# Fitting an antibody to the charged surface of HicA

How does a binder grip a surface that carries both kinds of charge? This site on HicA, a protein from Actinomycetes, combines a largely acidic helix, an arginine-rich strand and loop, and several hydrophobic side chains. Covering a charged group strips away water, so the antibody, an Fv made of VH and VL chains, has to offer something in return.

Target sequence: MADKQLDGLLKDLESQGFTIERRSRGLFAYSPDRTKAPVAIHLTPSDHRSWLNMLSQLKRAGYIRKRK

Starting antibody: VH: QVQLQQSGPRLVRPSQTLSLTCAISGDSINKVGSEWSWIRQSPSRGLEWLGRTYRLETFTNDYAVSVKSRITVNPDTSRNQFTLQLNSVTPEDTALYYCARAVLLDSVMVIVYWGQGTLVTVSS VL: QSALTQPASVSGSPGQSITISCTGTSSNIGGDGPVSWYQQHPDKAPKVLLYDVSKRPSGVSSRFSGSKSGNTASLTISGLQAEDQADYHCSSSDDNNYMVFGGGTKLTVL

Predicted structure:
Amino acid sequence: MADKQLDGLLKDLESQGFTIERRSRGLFAYSPDRTKAPVAIHLTPSDHRSWLNMLSQLKRAGYIRKRK
Amino acid sequence: QVQLQQSGPRLVRPSQTLSLTCAISGDSINKVGSEWSWIRQSPSRGLEWLGRTYRLETFTNDYAVSVKSRITVNPDTSRNQFTLQLNSVTPEDTALYYCARAVLLDSVMVIVYWGQGTLVTVSS
Amino acid sequence: QSALTQPASVSGSPGQSITISCTGTSSNIGGDGPVSWYQQHPDKAPKVLLYDVSKRPSGVSSRFSGSKSGNTASLTISGLQAEDQADYHCSSSDDNNYMVFGGGTKLTVL
């Protein structure tokens, strides 16, 4: 479940011009709009609130969520 | 439980390529965010991180500056393993080689799982 | 030449406390680089002892503690026991997120 959702999210972000970087403190998504702060990507989102917060931050960075 | 099983030759001649394989059980190399490293150890240099491959949408590699011109780390999702190739070896590459798996603990990438080690001697 | 500097050896008697230092730079320990410590017994692979300066994985005794100040991290072992005799390695990440190690410290329990 979580792996497929995360894999789909990463592909979606890439298709929208985001870049994903590995750093010592986890994965970060960088918006094509360089004025936006990077967003931490949770590798093991243990609860739905953490997942929704991440999506909200991505939307503020320019991510357009695809319906599923 | 995650286990890393190493294989490869223990003797390599100078100028040849050192090749090692790390087979993974109890985990998947293709898991998003998974990270797989090669680390070596010698009496003169201690532990030395050589490089890694990690899975984002595809695999990305990072290599230590000291070996960047000679190293390749190749993931193999069909065999659930990853390999080290180190070209143009010299006796200074003689070391105990480990493969390793890092996990994200409390927002820090940490090496937790290690292979058994392979002592590779570079000598004529 | 290791990126991080550790003493080559330290020794202590059972029941004592000892401290192993690990000195880096503002690019790793002195910056945002996390610090980990590994214990390695003879003929064994290293085992993570502490991560992110002071955090203990499940199963690691509270006798092991860590701290950092400026460019120097410290591992302290209290209540020293014979089985603590091992090599100890520190690690961090540099500004490029590359992993770096200390040269290792051999702990002898007298």
């Amino acid at each position: 479940m979580a792996d497929k959702q995360l894999d789909g999210l990463l592909k979606d972000l890439e298709s929208q011009g985001f870049t994903i970087e590995r750093r010592s403190r986890g994965l970060f998504a960088y918006s094509p709009d360089r004025t936006k702060a990077p967003v931490a990507i949770h590798l093991t989102p243990s609860d739905h609130r953490s997942w929704l917060n991440m999506l909200s931050q991505l939307k503020r960075a320019g991510y357009i969520r695809k319906r599923k | 439980q995650v286990q890393l099983q190493q294989s490869g030759p223990r003797l390599v001649r100078p100028s040849q390529t050192l090749s090692l394989t790390c087979a993974i059980s109890g985990d998947s190399i293709n898991k998003v965010g998974s990270e797989w490293s090669w680390i070596r150890q010698s009496p003169s240099r201690g532990l030395e991180w050589l490089g890694r491959t990690y899975r984002l949408e595809t695999f990305t590699n990072d290599y230590a500056v000291s070996v960047k011109s000679r190293i390749t780390v190749n993931p193999d999702t069909s065999r659930n393993q990853f390999t080290l190739q180190l070209n143009s070896v010299t006796p200074e590459d003689t070391a105990l080689y480990y493969c390793a798996r890092a996990v994200l603990l409390d927002s820090v990438m940490v090496i937790v799982y290690w292979g058994q080690g392979t002592l590779v001697t570079v000598s004529s | 030449q290791s990126a991080l500097t550790q003493p080559a050896s330290v020794s202590g008697s059972p029941g004592q406390s000892i401290t192993i230092s690990c000195t880096g730079t503002s690019s790793n320990i002195g910056g945002d680089g996390p610090v980990s410590w590994y214990q390695q017994h003879p003929d064994k692979a290293p085992k993570v002892l502490l991560y992110d300066v002071s955090k203990r994985p499940s199963g690691v005794s509270s006798r092991f503690s860590g701290s950092k100040s400026g460019n120097t991290a410290s591992l302290t072992i209290s209540g020293l026991q014979a089985e603590d005799q091992a090599d100890y390695h520190c690690s961090s990440s540099d500004d490029n997120n590359y992993m770096v190690f200390g040269g290792g410290t051999k702990l002898t329990v007298l």

All structures and binding effects here are computed predictions, with no laboratory measurement behind them. Numbering runs sequentially along each chain. Antibody residues are marked VH or VL, and unmarked residues belong to the target. Each variant is built on and compared with the parent sequence, the best design up to that point.

## 1. What do R to K at position 55 and L to M at position 56 of VH do together?

Prediction: The pair is predicted to destabilize the complex greatly.

In the parent's CDR-H2, VH R55 forms a salt bridge with target D7, while VH L56 rests against I20 and L27. The variant cannot be placed reliably on the target. Lysine keeps the charge and methionine stays hydrophobic, so shape may matter, but neither edit can be blamed alone.

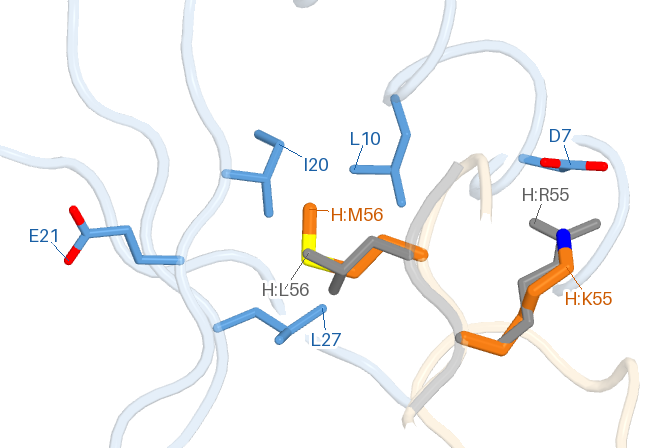
VH R to K at position 55 and L to M at position 56, overlaid on the parent's pose, with old side chains gray, new ones orange and target D7, I20 and L27 blue. Only one of the repeated predictions is pictured each time, with dashes for its possible hydrogen bonds; only those that persist from model to model count as bonds in the text.

## 2. How does S to L at position 93 of VL fare?

Prediction: Predicted binding is much weaker.

VL S93, in CDR-L3, only grazes target S24, and with leucine no dependable binding arrangement emerges. A lightly engaged serine may still sit in a space too tight for a bulky replacement.

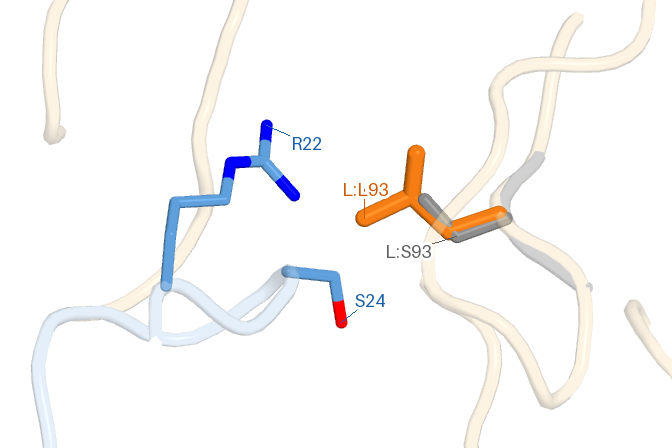
VL S to L at position 93, overlaid on the parent's pose near target R22 and S24.

## 3. What follows from R to K at position 52 of VH?

Prediction: Predicted affinity is far lower.

VH R52, in CDR-H2, lies against target R22 although both are positive. The lysine variant has no well-defined complex. Arginines can stack their flat guanidinium groups, so lysine plausibly keeps the repulsion while losing the packing that offsets it.

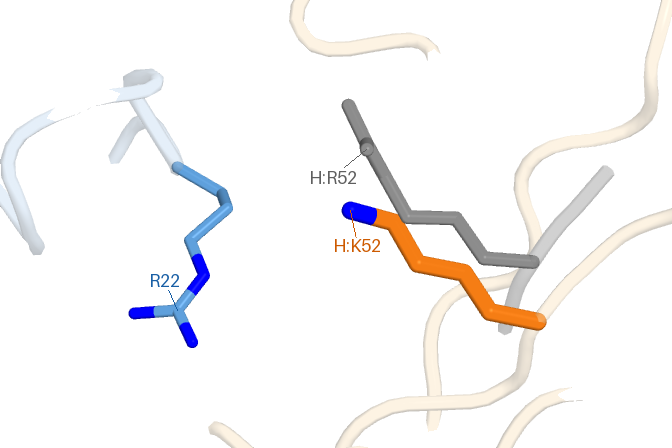
VH R to K at position 52, beside target R22.

## 4. What about Y to L at position 54 of VH with D to L at position 52 of VL?

Prediction: Predicted binding is reduced.

VH Y54, in CDR-H2, packs against target R22, and VL D52, in CDR-L2, forms a salt bridge with R25. Leucine offers neither an aromatic face nor a negative charge. The variant's placement is uncertain, and either edit could be responsible.

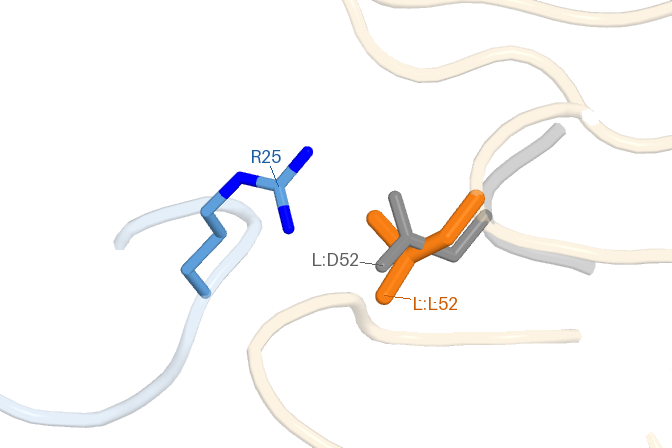
VL D to L at position 52, overlaid on the parent's pose near target R25.

## 5. What does L to F at position 56 of VH do?

Prediction: Predicted binding is sharply reduced.

The parent's leucine meets target I20 and L27, two hydrophobic strand residues, whereas the variant finds no convincing fit. Phenylalanine is also hydrophobic, but its rigid ring may be too large for this patch.

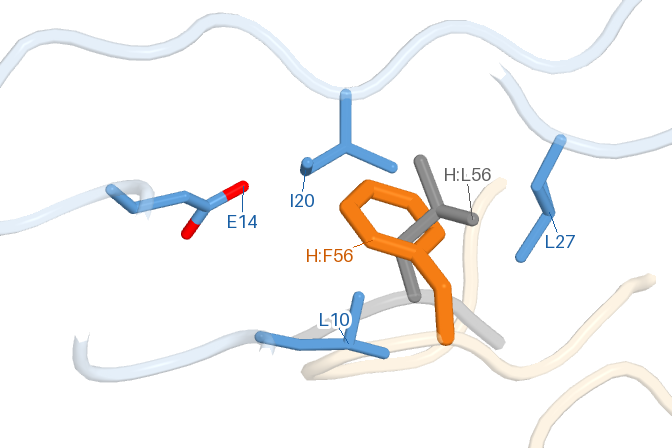
VH L to F at position 56, among target L10, E14, I20 and L27.

## 6. How does the complex respond to S to I at position 107 of VH?

Prediction: The edit is predicted to destabilize it severely.

VH S107, in CDR-H3, brushes target S24 and R25. With isoleucine, the binding geometry is unresolved. A branched hydrophobic group may be hard to accommodate beside this polar loop.

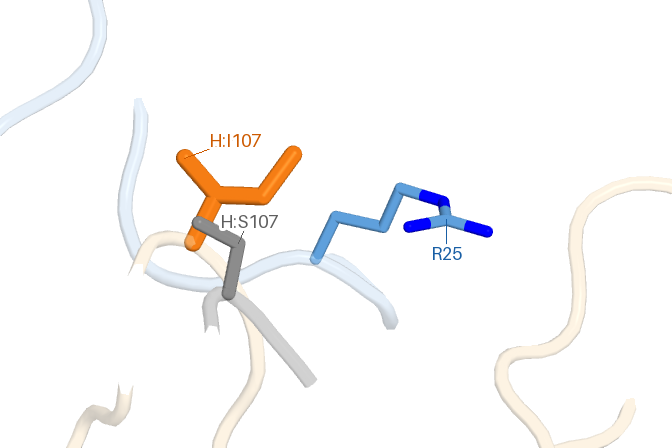
VH S to I at position 107, with target R25.

## 7. What happens with E to V at position 57 of VH?

Prediction: Predicted binding is improved, and this variant becomes the parent sequence.

VH E57, in CDR-H2, holds a negative charge against target E14. Valine packs along the helix at L10, K11 and E14, and probably helps by removing that repulsion. CDR-H3 contacts also shift: VH V108 meets R25, while VH M109 loses its packing and backbone hydrogen bond with S24.

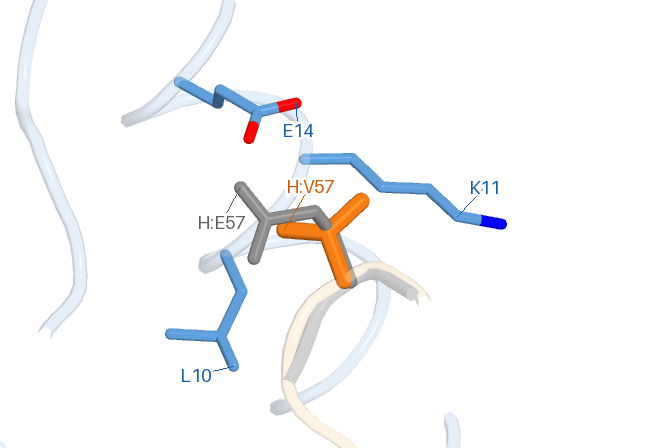
VH E to V at position 57, facing target L10, K11 and E14.

## 8. What is the effect of S to D at position 107 of VH?

Prediction: Predicted binding is essentially unchanged, so the parent stays.

Serine skims target S24, R25 and G26, and aspartate skims only R25 and G26. VH V108 also loses its contact with R25. No salt bridge appears, a reminder that an acid near an arginine does not necessarily pair with it.

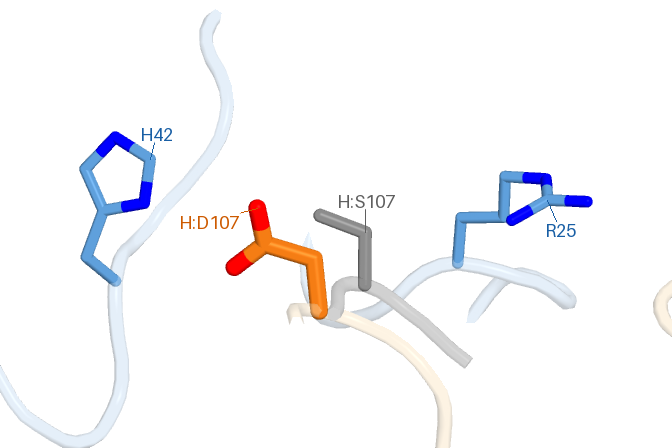
VH S to D at position 107, with target R25 and H42.

## 9. How does N to D at position 97 of VL compare?

Prediction: Predicted affinity is higher, and the edit is carried forward.

VL N97, in CDR-L3, already lies against target R23 and hydrogen-bonds to the S24 backbone. Aspartate keeps both contacts and adds a salt bridge with R23, a backbone hydrogen bond with R22, and packing and further hydrogen bonding with S24. The likely advantage is a complementary charge in nearly the same shape. Meanwhile, VH M109 regains its S24 contacts, VH L104 meets G26, and VH V108 releases R25.

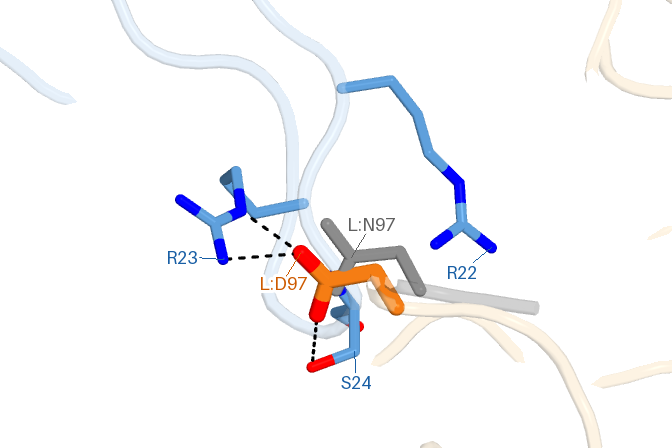
VL N to D at position 97, alongside target R22, R23 and S24.

## 10. What comes of R to Q at position 52 of VH with D to A at position 52 of VL?

Prediction: Predicted binding is far weaker.

Glutamine hardly reaches target R22, where arginine packs, and alanine gives up the salt bridge with R25. VH M109 also comes away from R22. Removing a like charge evidently does not make up for these losses, though each edit's share is unknown.

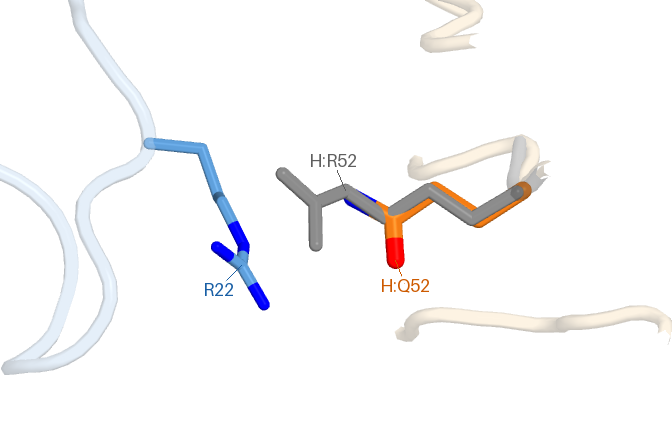
VH R to Q at position 52, near target R22.

## 11. What does V to N at position 57 of VH bring?

Prediction: Predicted affinity is about the same, and valine is retained.

Asparagine keeps the packing against target L10, K11 and E14, adding hydrogen bonds to E14 and the backbone of L10 and K11. VH V32 loses contact with D3. Since polar and hydrophobic residues perform alike here, the absence of negative charge seems to matter most.

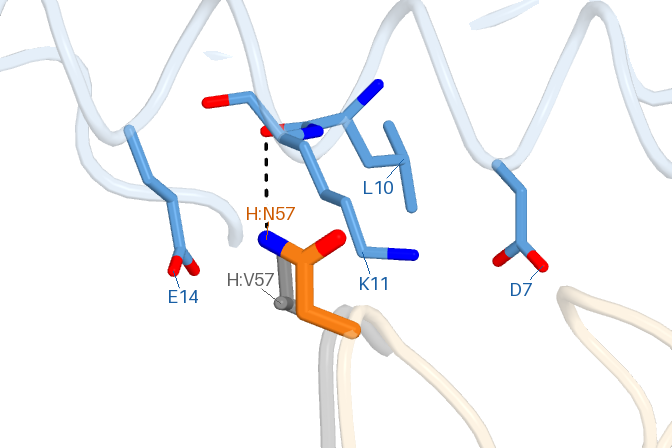
VH V to N at position 57, with target L10, K11 and E14.

## 12. How does D to Y at position 52 of VL turn out?

Prediction: This edit is predicted to destabilize the complex.

Tyrosine replaces the salt bridge to target R25 with packing and a hydrogen bond. VH S107 gains a backbone hydrogen bond with R25, while VL D32 loses one. Neutral contacts appear to be an incomplete substitute for charge pairing at this arginine.

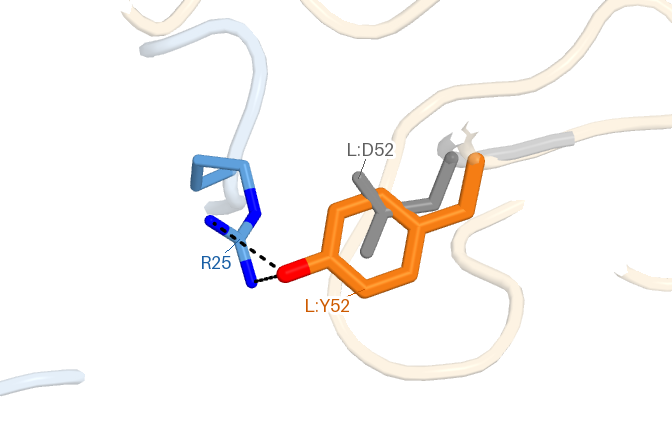
VL D to Y at position 52, beside target R25.

## 13. What results from G to K at position 33 of VL?

Prediction: Predicted binding is effectively unchanged, and the edit is not kept.

In CDR-L1, glycine has only a glancing contact with target R25, and lysine is similarly peripheral to S24 and R25. VL D97 loses a hydrogen bond to S24. The added charge may be tolerated because it stays mostly in water.

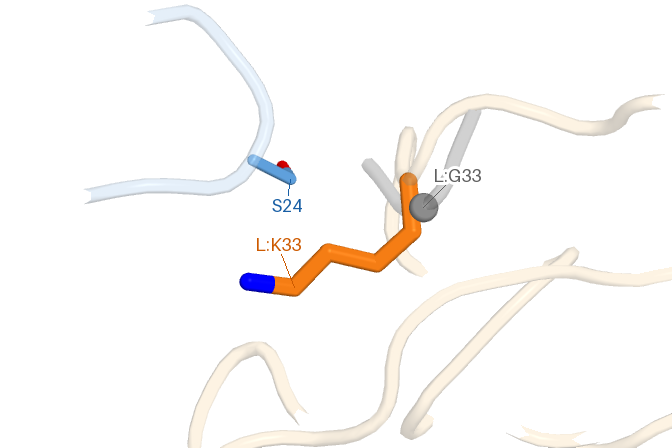
VL G to K at position 33, near target S24.

## 14. How do Y to T at position 54 and T to R at position 58 of VH fare together?

Prediction: Predicted binding is stronger, and both edits enter the parent sequence.

Within CDR-H2, the smaller VH T54 still packs against target R22. VH T58 has no lasting target contact, but its replacement arginine forms a salt bridge with E14. That bridge is a plausible explanation, although neither edit is tested alone.

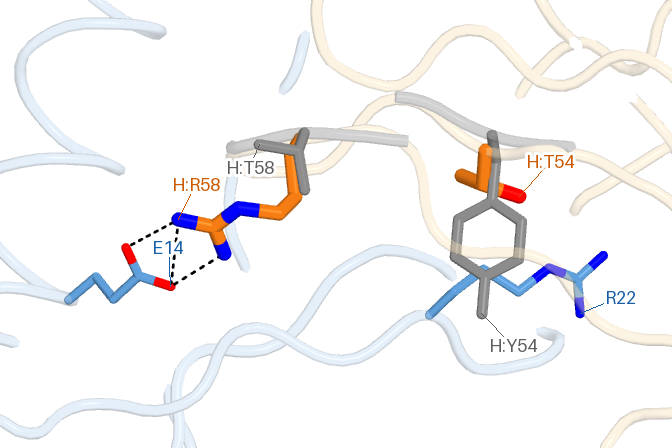
VH Y to T at position 54 and T to R at position 58, with target E14 and R22.

## 15. What does R to K at position 52 of VH do in this parent?

Prediction: Predicted affinity is again much lower.

Lysine remains close to the positive charge of target R22 but loses arginine's packing against it, supporting the idea that the guanidinium shape matters. At S24, VL D97 gains packing and VH M109 loses it.

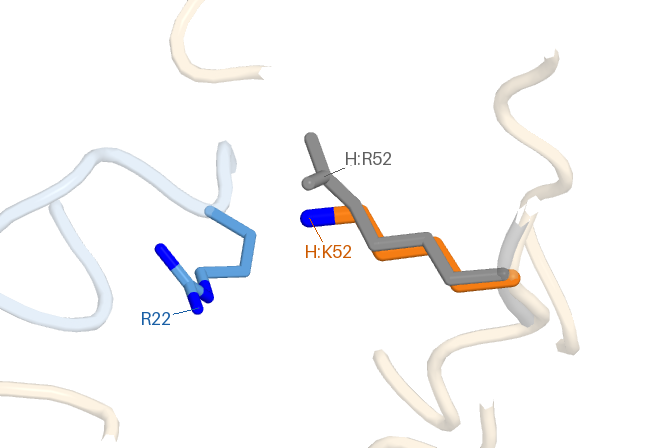
VH R to K at position 52, shown with target R22.

## 16. What happens with G to K at position 33 and S to T at position 107 of VH?

Prediction: Predicted binding is weaker.

VH G33, in CDR-H1, lightly touches target L27 and L43, and VH S107 grazes R25. Lysine now packs against L43, and threonine makes a backbone hydrogen bond with G26. VL D97 also gains packing with S24. However, packing is lost between VH T54 and R22, VH L104 and G26, and VH M109 and S24. Either edit may unsettle the surrounding interface.

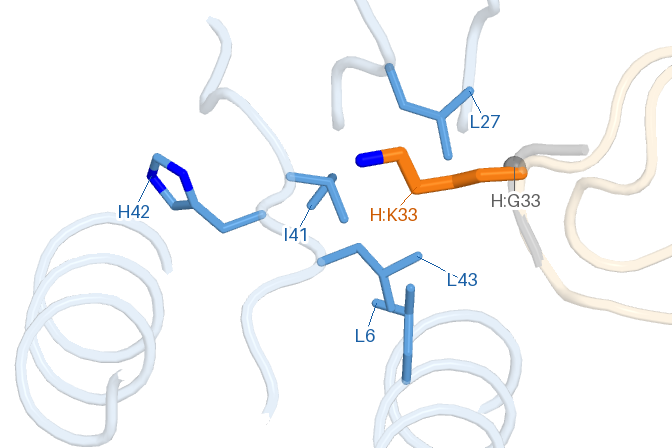
VH G to K at position 33, among target L6, L27 and L43.

## The resulting design and what HicA wants

The best design is variant 14, with predicted binding much stronger than at the start. Its VH carries Y to T at position 54, E to V at position 57 and T to R at position 58, and its VL carries N to D at position 97.

Final antibody: VH: QVQLQQSGPRLVRPSQTLSLTCAISGDSINKVGSEWSWIRQSPSRGLEWLGRTTRLVRFTNDYAVSVKSRITVNPDTSRNQFTLQLNSVTPEDTALYYCARAVLLDSVMVIVYWGQGTLVTVSS VL: QSALTQPASVSGSPGQSITISCTGTSSNIGGDGPVSWYQQHPDKAPKVLLYDVSKRPSGVSSRFSGSKSGNTASLTISGLQAEDQADYHCSSSDDNDYMVFGGGTKLTVL

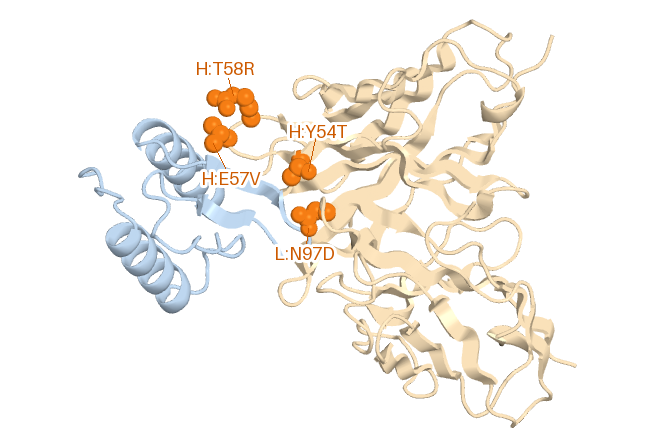
The final complex, with the target pale blue, the antibody pale orange and side chains that differ from the start as orange spheres.

The predictions favor matching charge region by region. Acids face the target's arginines: VH E35 pairs with R22, VL D97 with R23 and VL D52 with R25. Arginines face the helix, where VH R55 pairs with D7 and VH R58 with E14. Beside them, VH position 57 suits a neutral residue such as valine or asparagine. The exception is VH R52, whose packing against R22 appears to outweigh their shared charge.

Hydrophobic contacts complete the modelled interface, with VH V32 along the helix, VH L56 against I20 and L27, VH L104 against G26 and L43, and VH M109 against R22 and S24. Of these, only VH L56 is varied, and leucine remains preferred.

The predictions argue against glutamate at VH 57, lysine at VH 52 and giving up the acid at VL 52. They also disfavor extra hydrophobic bulk in the form of phenylalanine at VH 56, isoleucine at VH 107 or leucine at VL 93, with small polar side chains preferred at the last two.